# Fitting an antibody to an acidic patch on a GATA-type domain

A surface that mixes carboxylates with nonpolar side chains poses a chemical problem: a binder must make up for the water it strips from the charges while also fitting the shapes between them. The target here, a GATA-type domain-containing protein from Oerskovia, presents such a surface, made largely of loops. All structures and binding outcomes described below are computed predictions, and none comes from an assay.

Target sequence: MFIDVTCRVCGWSDPGDPEELWHGGTPLYTICDCCGSESGVQDVSWRTALRARKAWVDAGAPWSAPGARPADWDLSAQLEKVRNRRVPTPG

Starting antibody Fv: VH: QVQLVQSGAEVKKPGSSVKVSCKASGGTFTDRGIHWVRQAPGQGLEWIGRIKPRYDYTNYNQKFKGRATITADKSTSTAYMELSSLRSEDTAVYYCARIENINTQIFDYWGQGTLVTVSS VL: QIQLTQSPSSLSASVGDRVTITCSASSSIAYVYWYQQKPGKAPKAWIYYTSNLESGVPSRFSGSGSGTDYTLTISSLQPEDFATYYCQQDGGNLRTFGGGTKVEIK

Modelled complex:
């Protein structure tokens, strides 16, 4: 299994019902419930993903879909995870 | 292993509402979304929306936003789809469906279908 | 939003014939799914990610395509293959089905 379900901008993945964001390097244009970034748009490069992450954090890291937010969600833990993650080259 | 059993057929008048149930067994109810798909007589399949029972979070086809309400009861492992302001074109078989194999993302489990007939 | 157009809407063929069903997307997509549905029954998952057969699907079925044009092929039609076949795509947080292709034995 190698479906890409983790948002390259904010590091979110739904542990209960993950949605594929990229398939074999091809974006699916899925909107992240957490940061609102669309696969194939904000996350096409390391630089654009980082810019989108900074903008989202600077805005207070609002959830695009608040109903999907876990009660124990921890922004700092999620950011540490995504900052340590190697981002694959699209395509 | 997973089974989806739906409530029985319903006959409704225009302007009323219907609520179809989908009881899931085998597997963990909160681990996957429950999707609703309908099929009018002699027509194709149309996705209505889904619920993620873990977070009680829903996502709808825009066509049905405002008329469809999908809910879940974790204690009974049952999802519901309610459609309001019924019209004759809402006559269809309503299916619940689930993706159990996340590596394929295909609807690999389906309920038996519930016929809803809307007639004046 | 992506629209899927299947053709033909129906076809009639003899046992042993090679049958090809097409699914055309309004814009480029990464893959399609295929479902088989028999009268009075729920759809069955048949082919995922364009070309991968679900467990239990006979090897006479195959899928192919890319971009906007996808096909399901039955190499030698059998009596149990009479059904309606639907393509489906996901993406943009939506799931969209084609209109279906009904396969009948001549």
């Amino acid at each position: 299994m190698f479906i890409d379900v983790t948002c390259r901008v904010c590091g979110w993945s739904d542990p209960g019902d993950p949605e594929e964001l990229w398939h074999g390097g091809t974006p699916l244009y899925t909107i992240c419930d957490c940061c609102g970034s669309e696969s194939g748009v904000q996350d096409v490069s390391w630089r654009t993903a980082l810019r989108a992450r900074k903008a989202w954090v600077d805005a207070g890291a609002p959830w695009s879909a608040p109903g999907a937010r876990p009660a124990d969600w921890d922004l700092s833990a999620q950011l540490e995870k995504v900052r340590n993650r190697r981002v694959p080259t699209p395509g | 292993q997973v089974q989806l059993v739906q409530s029985g057929a319903e006959v409704k008048k225009p302007g009323s509402s219907v609520k179809v149930s989908c009881k899931a067994s085998g597997g963990t109810f909160t681990d996957r979304g429950i999707h609703w798909v309908r099929q009018a007589p002699g027509q194709g399949l149309e996705w209505i929306g889904r619920i993620k029972p873990r977070y009680d979070y829903t996502n709808y086809n825009q066509k049905f936003k405002g008329r469809a309400t999908i809910t879940a009861d974790k204690s009974t492992s049952t999802a519901y789809m309610e459609l309001s302001s019924l019209r004759s074109e809402d006559t269809a078989v309503y299916y619940c469906a689930r993706i159990e194999n996340i590596n394929t993302q295909i609807f690999d489990y389906w309920g038996q279908g519930t016929l809803v007939t809307v007639s004046s | 939003q992506i629209q899927l157009t299947q053709s033909p809407s129906s076809l009639s063929a003899s046992v042993g014939d090679r049958v090809t069903i097409t699914c055309s997307a309004s814009s480029s997509i990464a893959y399609v799914y295929w479902y088989q549905q028999k009268p009075g029954k729920a759809p069955k998952a048949w082919i995922y990610y364009t070309s991968n057969l679900e467990s239990g699907v006979p090897s006479r079925f195959s899928g192919s395509g890319s971009g906007t044009d996808y096909t399901l092929t039955i190499s030698s039609l059998q009596p149990e293959d009479f059904a309606t076949y639907y393509c489906q795509q996901d993406g943009g947080n939506l799931r969209t089905f084609g209109g279906g292709t009904k396969v009948e034995i001549k």

Binder residues are marked VH or VL, and all others belong to the target. Numbering runs sequentially along each chain and follows no antibody scheme. Each mutant is made from, and compared with, the parent sequence, meaning the best design so far.

## 1. VL positions 30 and 49

VL Ala30 rests on target Thr26, while VL Tyr49 hydrogen-bonds to Glu20 and lies against His23. Is predicted binding weaker or stronger with glycine in place of VL Ala30 and aspartate in place of VL Tyr49?

Much weaker, and the parent sequence stays. No reliable pose emerges. Repulsion between the aspartate and Glu20 is plausible, but the two replacements cannot be judged separately.

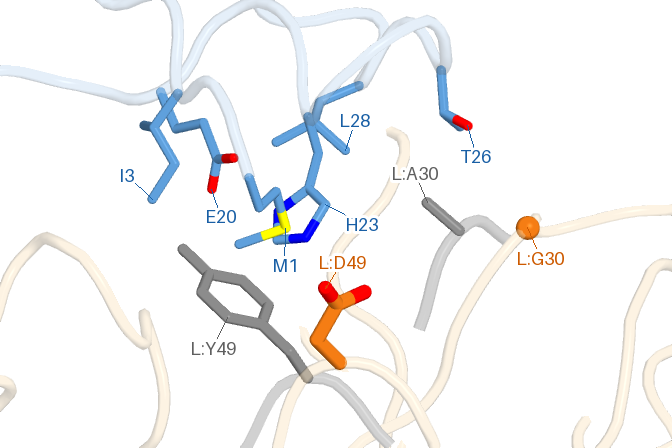
Aspartate in place of VL Tyr49 and glycine in place of VL Ala30, with old side chains gray, new ones orange, and target residues including Glu20, His23 and Thr26 blue. These views use one predicted model apiece and draw its polar contacts as dashes; a bond that most other predictions lack is treated as absent in the text.

## 2. VH position 103

VH Asn103, in CDR-H3, touches target Met1. Does tryptophan in its place tighten or loosen the modelled complex?

It loosens the complex and is dropped. The antibody cannot be placed with confidence, perhaps because the indole is too bulky beside the target's N-terminus.

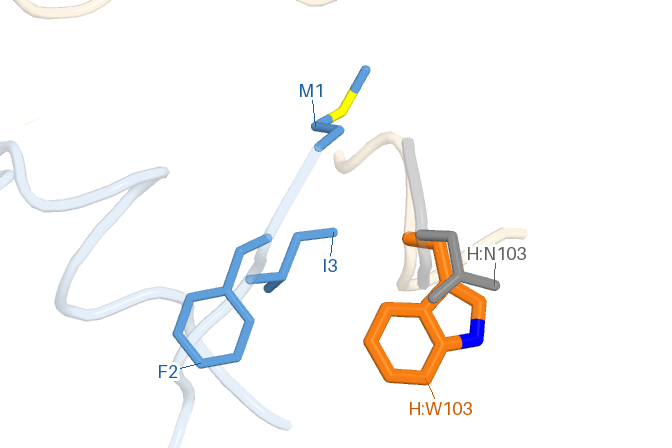
Tryptophan in place of VH Asn103, near target Met1, Phe2 and Ile3.

## 3. VL position 92

VL Gly92, in CDR-L3, shares a backbone hydrogen bond with target Leu28. Should a mutant with phenylalanine in its place bind worse than the parent sequence?

No, it is predicted to bind better, and it becomes the parent sequence. The backbone bond survives and the ring settles against Tyr29. This added packing probably outweighs the contacts that CDR-H2 loses with Gly67, Ala68 and Pro70.

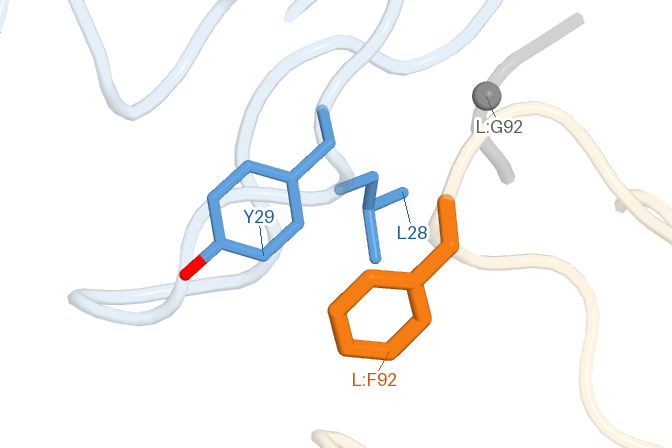
Phenylalanine in place of VL Gly92, with target Leu28 and Tyr29.

## 4. VL position 49

VL Tyr49, in CDR-L2, touches target His23 and hydrogen-bonds to Glu20. Is computed binding weaker or stronger with phenylalanine in its place?

Stronger, and the replacement is carried forward. The ring leaves Glu20 and now meets Ile3 as well as His23. Without its hydroxyl, it seems free to favor the more nonpolar neighbour.

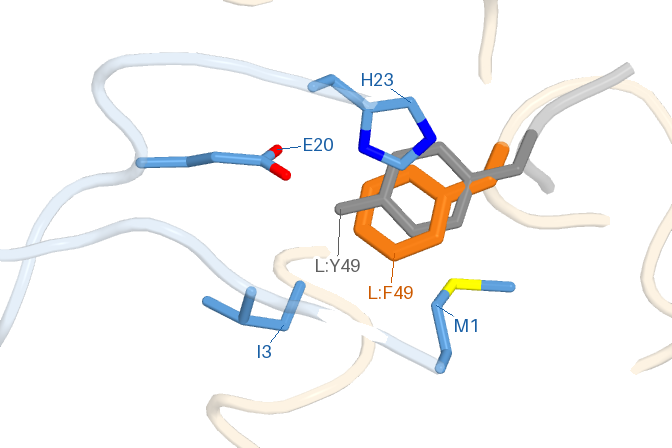
Phenylalanine in place of VL Tyr49, with target Ile3, Glu20 and His23.

## 5. VL position 92

VL Phe92 lies against target Tyr29 and bonds through its backbone to Leu28. In the model, does glycine in its place tighten or loosen the complex?

It loosens the complex, so phenylalanine stays. The backbone bond persists and VL Asn93 gains a hydrogen bond to Glu19, but the Tyr29 contact disappears. This supports ring packing as the source of the earlier gain.

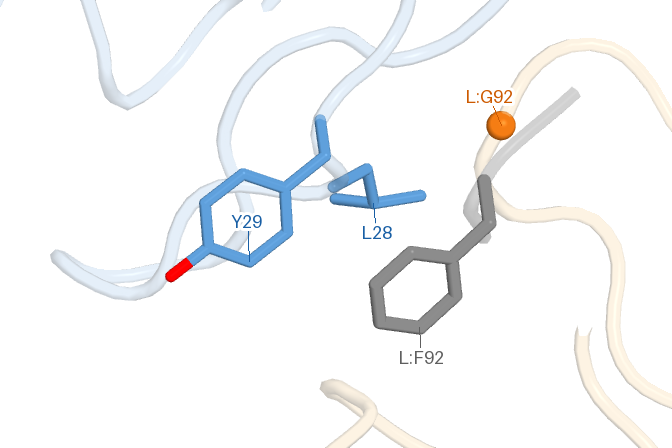
Glycine in place of VL Phe92, with target Leu28 and Tyr29.

## 6. VH positions 32 and 55

VH Arg32 hydrogen-bonds to the backbone of target Gly16, and VH Tyr55 rests on Ala68. Should binding be worse with asparagine in place of VH Arg32 and glutamate in place of VH Tyr55?

Yes, it is predicted to be worse, and neither is kept. Both new residues only graze the target, and nearby hydrogen bonds to Asp17 and Asp33 vanish. Making the binder more negative probably suits this acidic site poorly, though neither replacement is isolated.

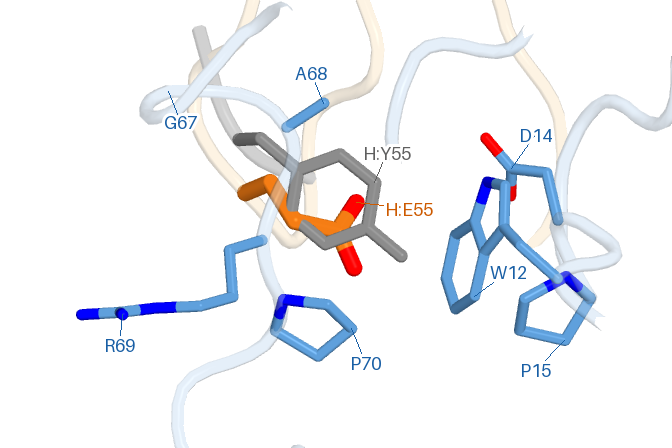
Glutamate in place of VH Tyr55, with target Asp14 and Gly67 through Pro70.

## 7. VL position 49

VL Phe49 contacts target Ile3 and His23. Is the binder expected to be weaker or stronger with asparagine in its place?

Far weaker in the prediction, so the mutant is discarded. It yields no trustworthy pose to inspect, but a small polar amide is presumably a poor substitute for a broad nonpolar ring.

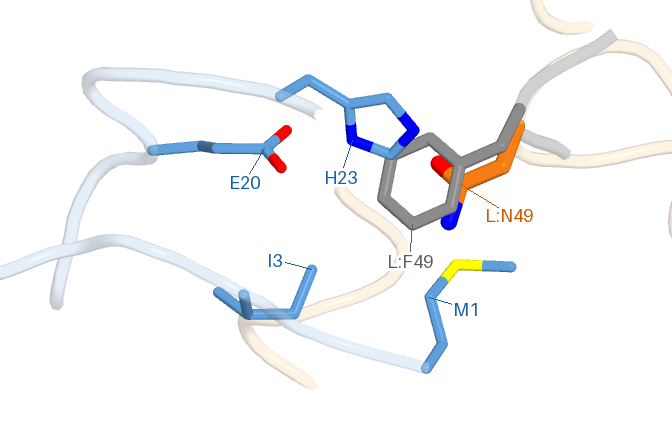
Asparagine in place of VL Phe49, laid onto the parent's pose beside target Ile3 and His23.

## 8. VH position 55

VH Tyr55, in CDR-H2, leans on target Ala68. Does leucine in its place tighten or loosen the computed complex?

It loosens the complex greatly, and tyrosine stays. The model finds no convincing arrangement. The ring's shape or hydroxyl may matter, but the modest Ala68 contact does not explain so large a loss.

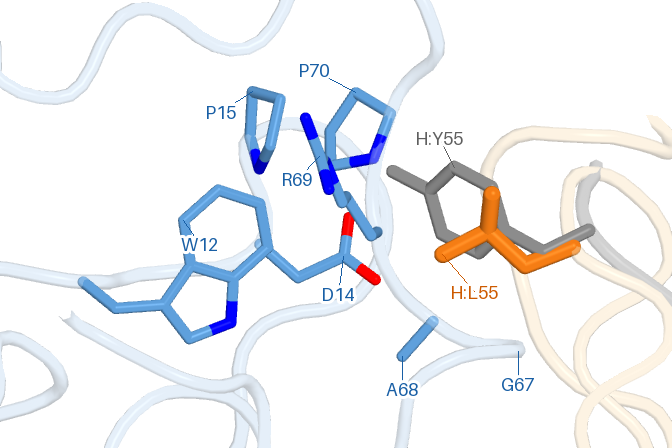
Leucine in place of VH Tyr55, laid onto the parent's pose near target Asp14, Ala68 and Pro70.

## 9. VH position 33

VH Gly33, in CDR-H1, hydrogen-bonds through its backbone to target Asp17. Should tyrosine in its place make binding worse?

Yes, predicted binding is far worse, and the parent sequence stands. The pose becomes uncertain. A backbone this close to the target probably leaves no room for a large side chain.

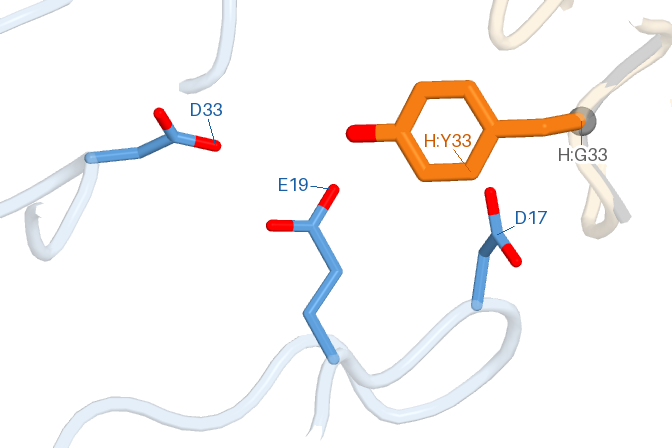
Tyrosine in place of VH Gly33, laid onto the parent's pose with target Asp17, Glu19 and Asp33.

## 10. VL position 49

The ring of VL Phe49 spans target Ile3 and His23. Is modelled binding weaker or stronger with valine in its place?

Much weaker, so phenylalanine remains. Valine reaches His23 but misses Ile3, while VL Tyr31 picks up packing against Glu20. Hydrophobicity alone seems insufficient without the reach and flat face of a ring.

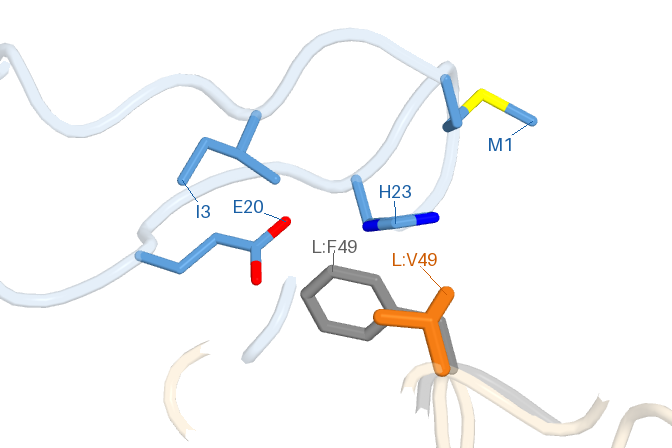
Valine in place of VL Phe49, with target Ile3, Glu20 and His23.

## 11. VL positions 91 and 93

VL Gly91 brushes target Leu28, while VL Asn93 touches Thr30 and hydrogen-bonds to the Ile31 backbone. Do valine in place of VL Gly91 and isoleucine in place of VL Asn93 tighten or loosen the modelled complex?

They loosen it greatly, and both are dropped. Neither holds a stable contact, the antibody shifts, and VH loses hydrogen bonds to Gly16, Asp17 and Asp33. Two branched side chains, with no amide left to bond, may unseat CDR-L3 from the target strand.

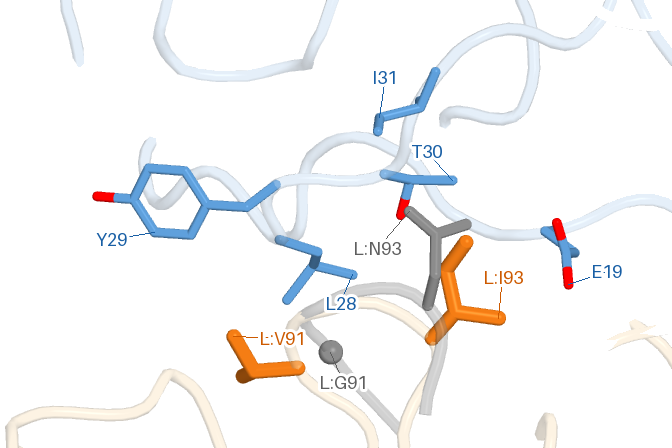
Valine in place of VL Gly91 and isoleucine in place of VL Asn93, with target Glu19 and Leu28 through Ile31.

## 12. VL positions 49 and 91

VL Phe49 meets target Ile3 and His23, and VL Gly91 only just reaches Leu28. Should a mutant with tyrosine in place of each bind worse than the parent sequence?

Yes, it is computed to bind worse and is set aside. VL Tyr91 contacts Leu28 and Tyr29 and bonds to the Pro27 backbone. VL Tyr49 trades Ile3 for Glu20, which loses its hydrogen bond to VL Tyr31. Reversing the fourth mutant's gain could explain the decline, leaving the effect of VL Tyr91 unclear.

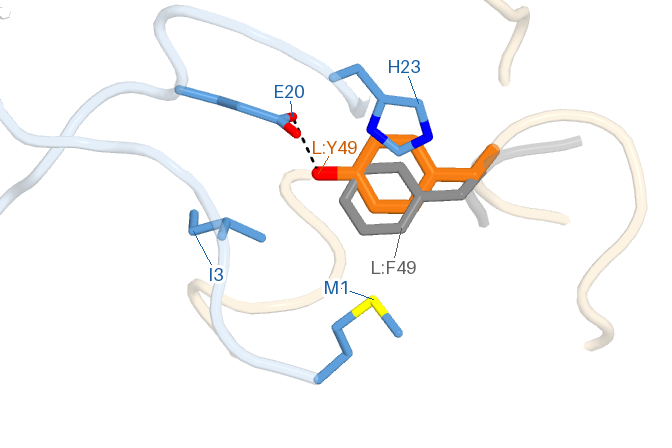
Tyrosine in place of VL Phe49, with target Ile3, Glu20 and His23.

## 13. VH position 52

VH Lys52, in CDR-H2, forms salt bridges with target Asp14, Glu19 and Asp33 and bonds to the Asp17 backbone. Is predicted binding weaker or stronger with asparagine in its place?

Weaker, and lysine is retained. Asparagine manages only a hydrogen bond to Asp14, probably lacking both the length and the charge to engage the whole acidic cluster.

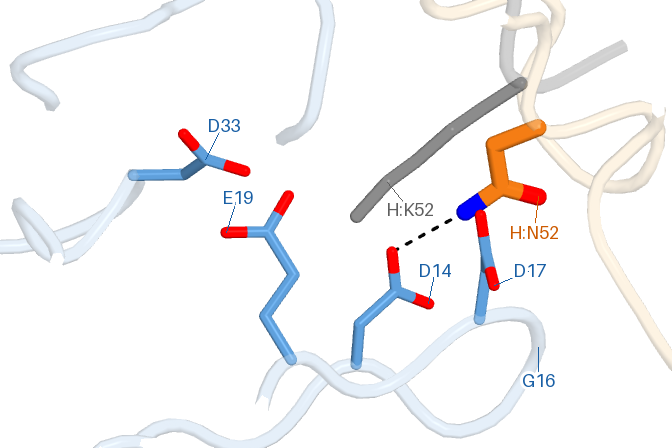
Asparagine in place of VH Lys52, with target Asp14, Asp17, Glu19 and Asp33.

## 14. VH position 50

VH Arg50, also in CDR-H2, forms a salt bridge with target Glu19. Does histidine in its place tighten or loosen the computed complex?

It loosens the complex, so arginine stays. Histidine, shorter and mostly neutral, hardly reaches Glu19, and the missing charge pair is the likely cost.

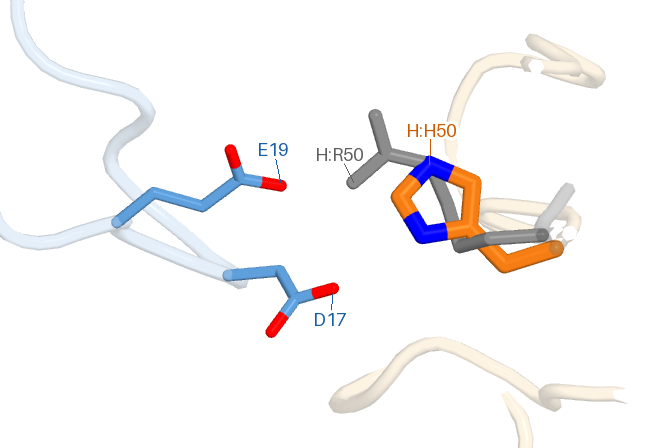
Histidine in place of VH Arg50, with target Asp17 and Glu19.

## 15. VL position 91

VL Gly91 makes glancing contact with target Leu28. Should valine in its place, on its own, make binding worse?

Yes, the prediction is worse, and glycine is kept. Valine gains packing against Leu28 and Tyr29, so the contacts do not explain the loss; the loop may need glycine's flexibility. The steeper fall of the eleventh mutant suggests that VL Ile93 does additional harm there.

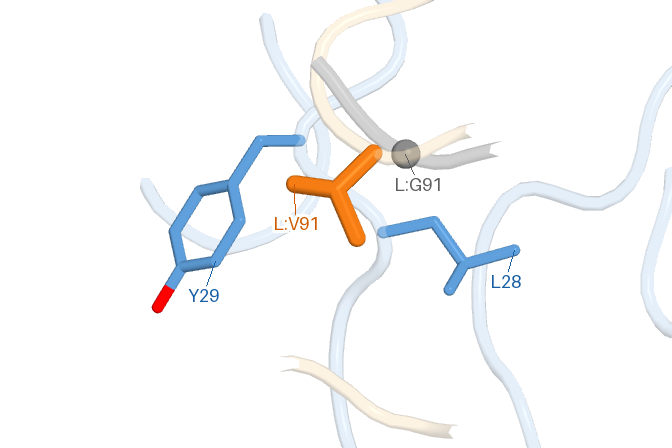
Valine in place of VL Gly91, with target Leu28 and Tyr29.

## 16. VH position 57 and VL position 90

VH Tyr57 hydrogen-bonds to target Asp33 and lies over Ala65, Gly67 and Ala68, while VL Asp90 grazes Leu28. Is modelled binding weaker or stronger with arginine in place of VH Tyr57 and asparagine in place of VL Asp90?

Stronger, and both are carried forward. VH Arg57 forms a salt bridge with Asp33 and still touches Ala65, while VL Asn90 remains at the fringe of Leu28. Each makes the binder more positive, which plausibly suits this site, so neither can take sole credit.

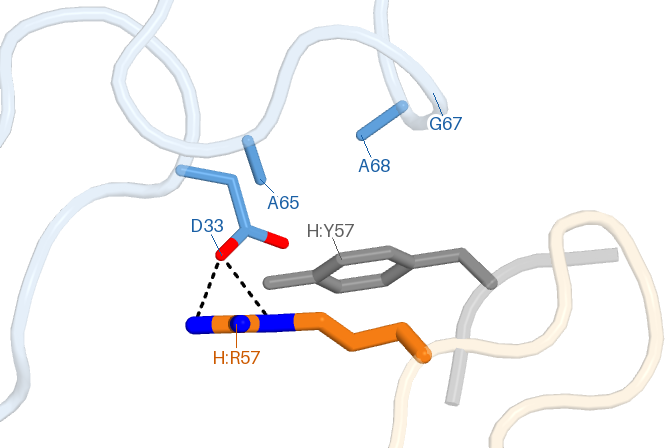
Arginine in place of VH Tyr57, with target Asp33, Ala65, Gly67 and Ala68.

## Which design comes out best?

The last mutant does, combining VH Arg57 with VL Phe49, VL Asn90 and VL Phe92. It is predicted to bind far better than the starting antibody, with moderate confidence in the modelled interface.

Final sequence: VH: QVQLVQSGAEVKKPGSSVKVSCKASGGTFTDRGIHWVRQAPGQGLEWIGRIKPRYDRTNYNQKFKGRATITADKSTSTAYMELSSLRSEDTAVYYCARIENINTQIFDYWGQGTLVTVSS VL: QIQLTQSPSSLSASVGDRVTITCSASSSIAYVYWYQQKPGKAPKAWIYFTSNLESGVPSRFSGSGSGTDYTLTISSLQPEDFATYYCQQNGFNLRTFGGGTKVEIK

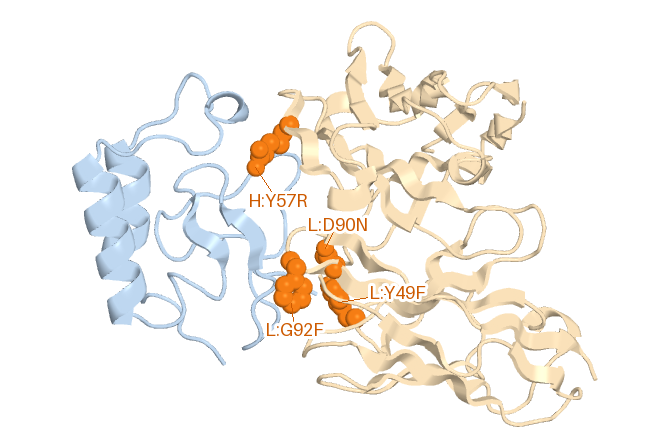
The whole final complex, with the target pale blue, the binder pale orange and side chains that differ from the start as orange spheres.

## What does this target want from a binder?

The predictions favor long, positive side chains facing the target's acids: VH Arg50 for Glu19, VH Lys52 for Asp14 and Glu19, and probably VH Arg57 for Asp33, though it is tested only alongside neutral VL Asn90.

They also favor aromatic rings at particular places: VL Phe49 against Ile3 and His23, VL Phe92 against Tyr29, and VH Tyr55 beside Ala68. Hydrogen bonds involving backbone complete the interface, linking VH Gly33 to Asp17, VL Phe92 to Leu28, and VL Asn93 to the adjoining target strand.

The models disfavor small side chains at VL 49, leucine at VH 55, bulky rings at VH 33 or VH 103, and valine at VL 91. Above all, they suggest keeping the packed rings in place and avoiding loss of positive charge opposite the acidic loops.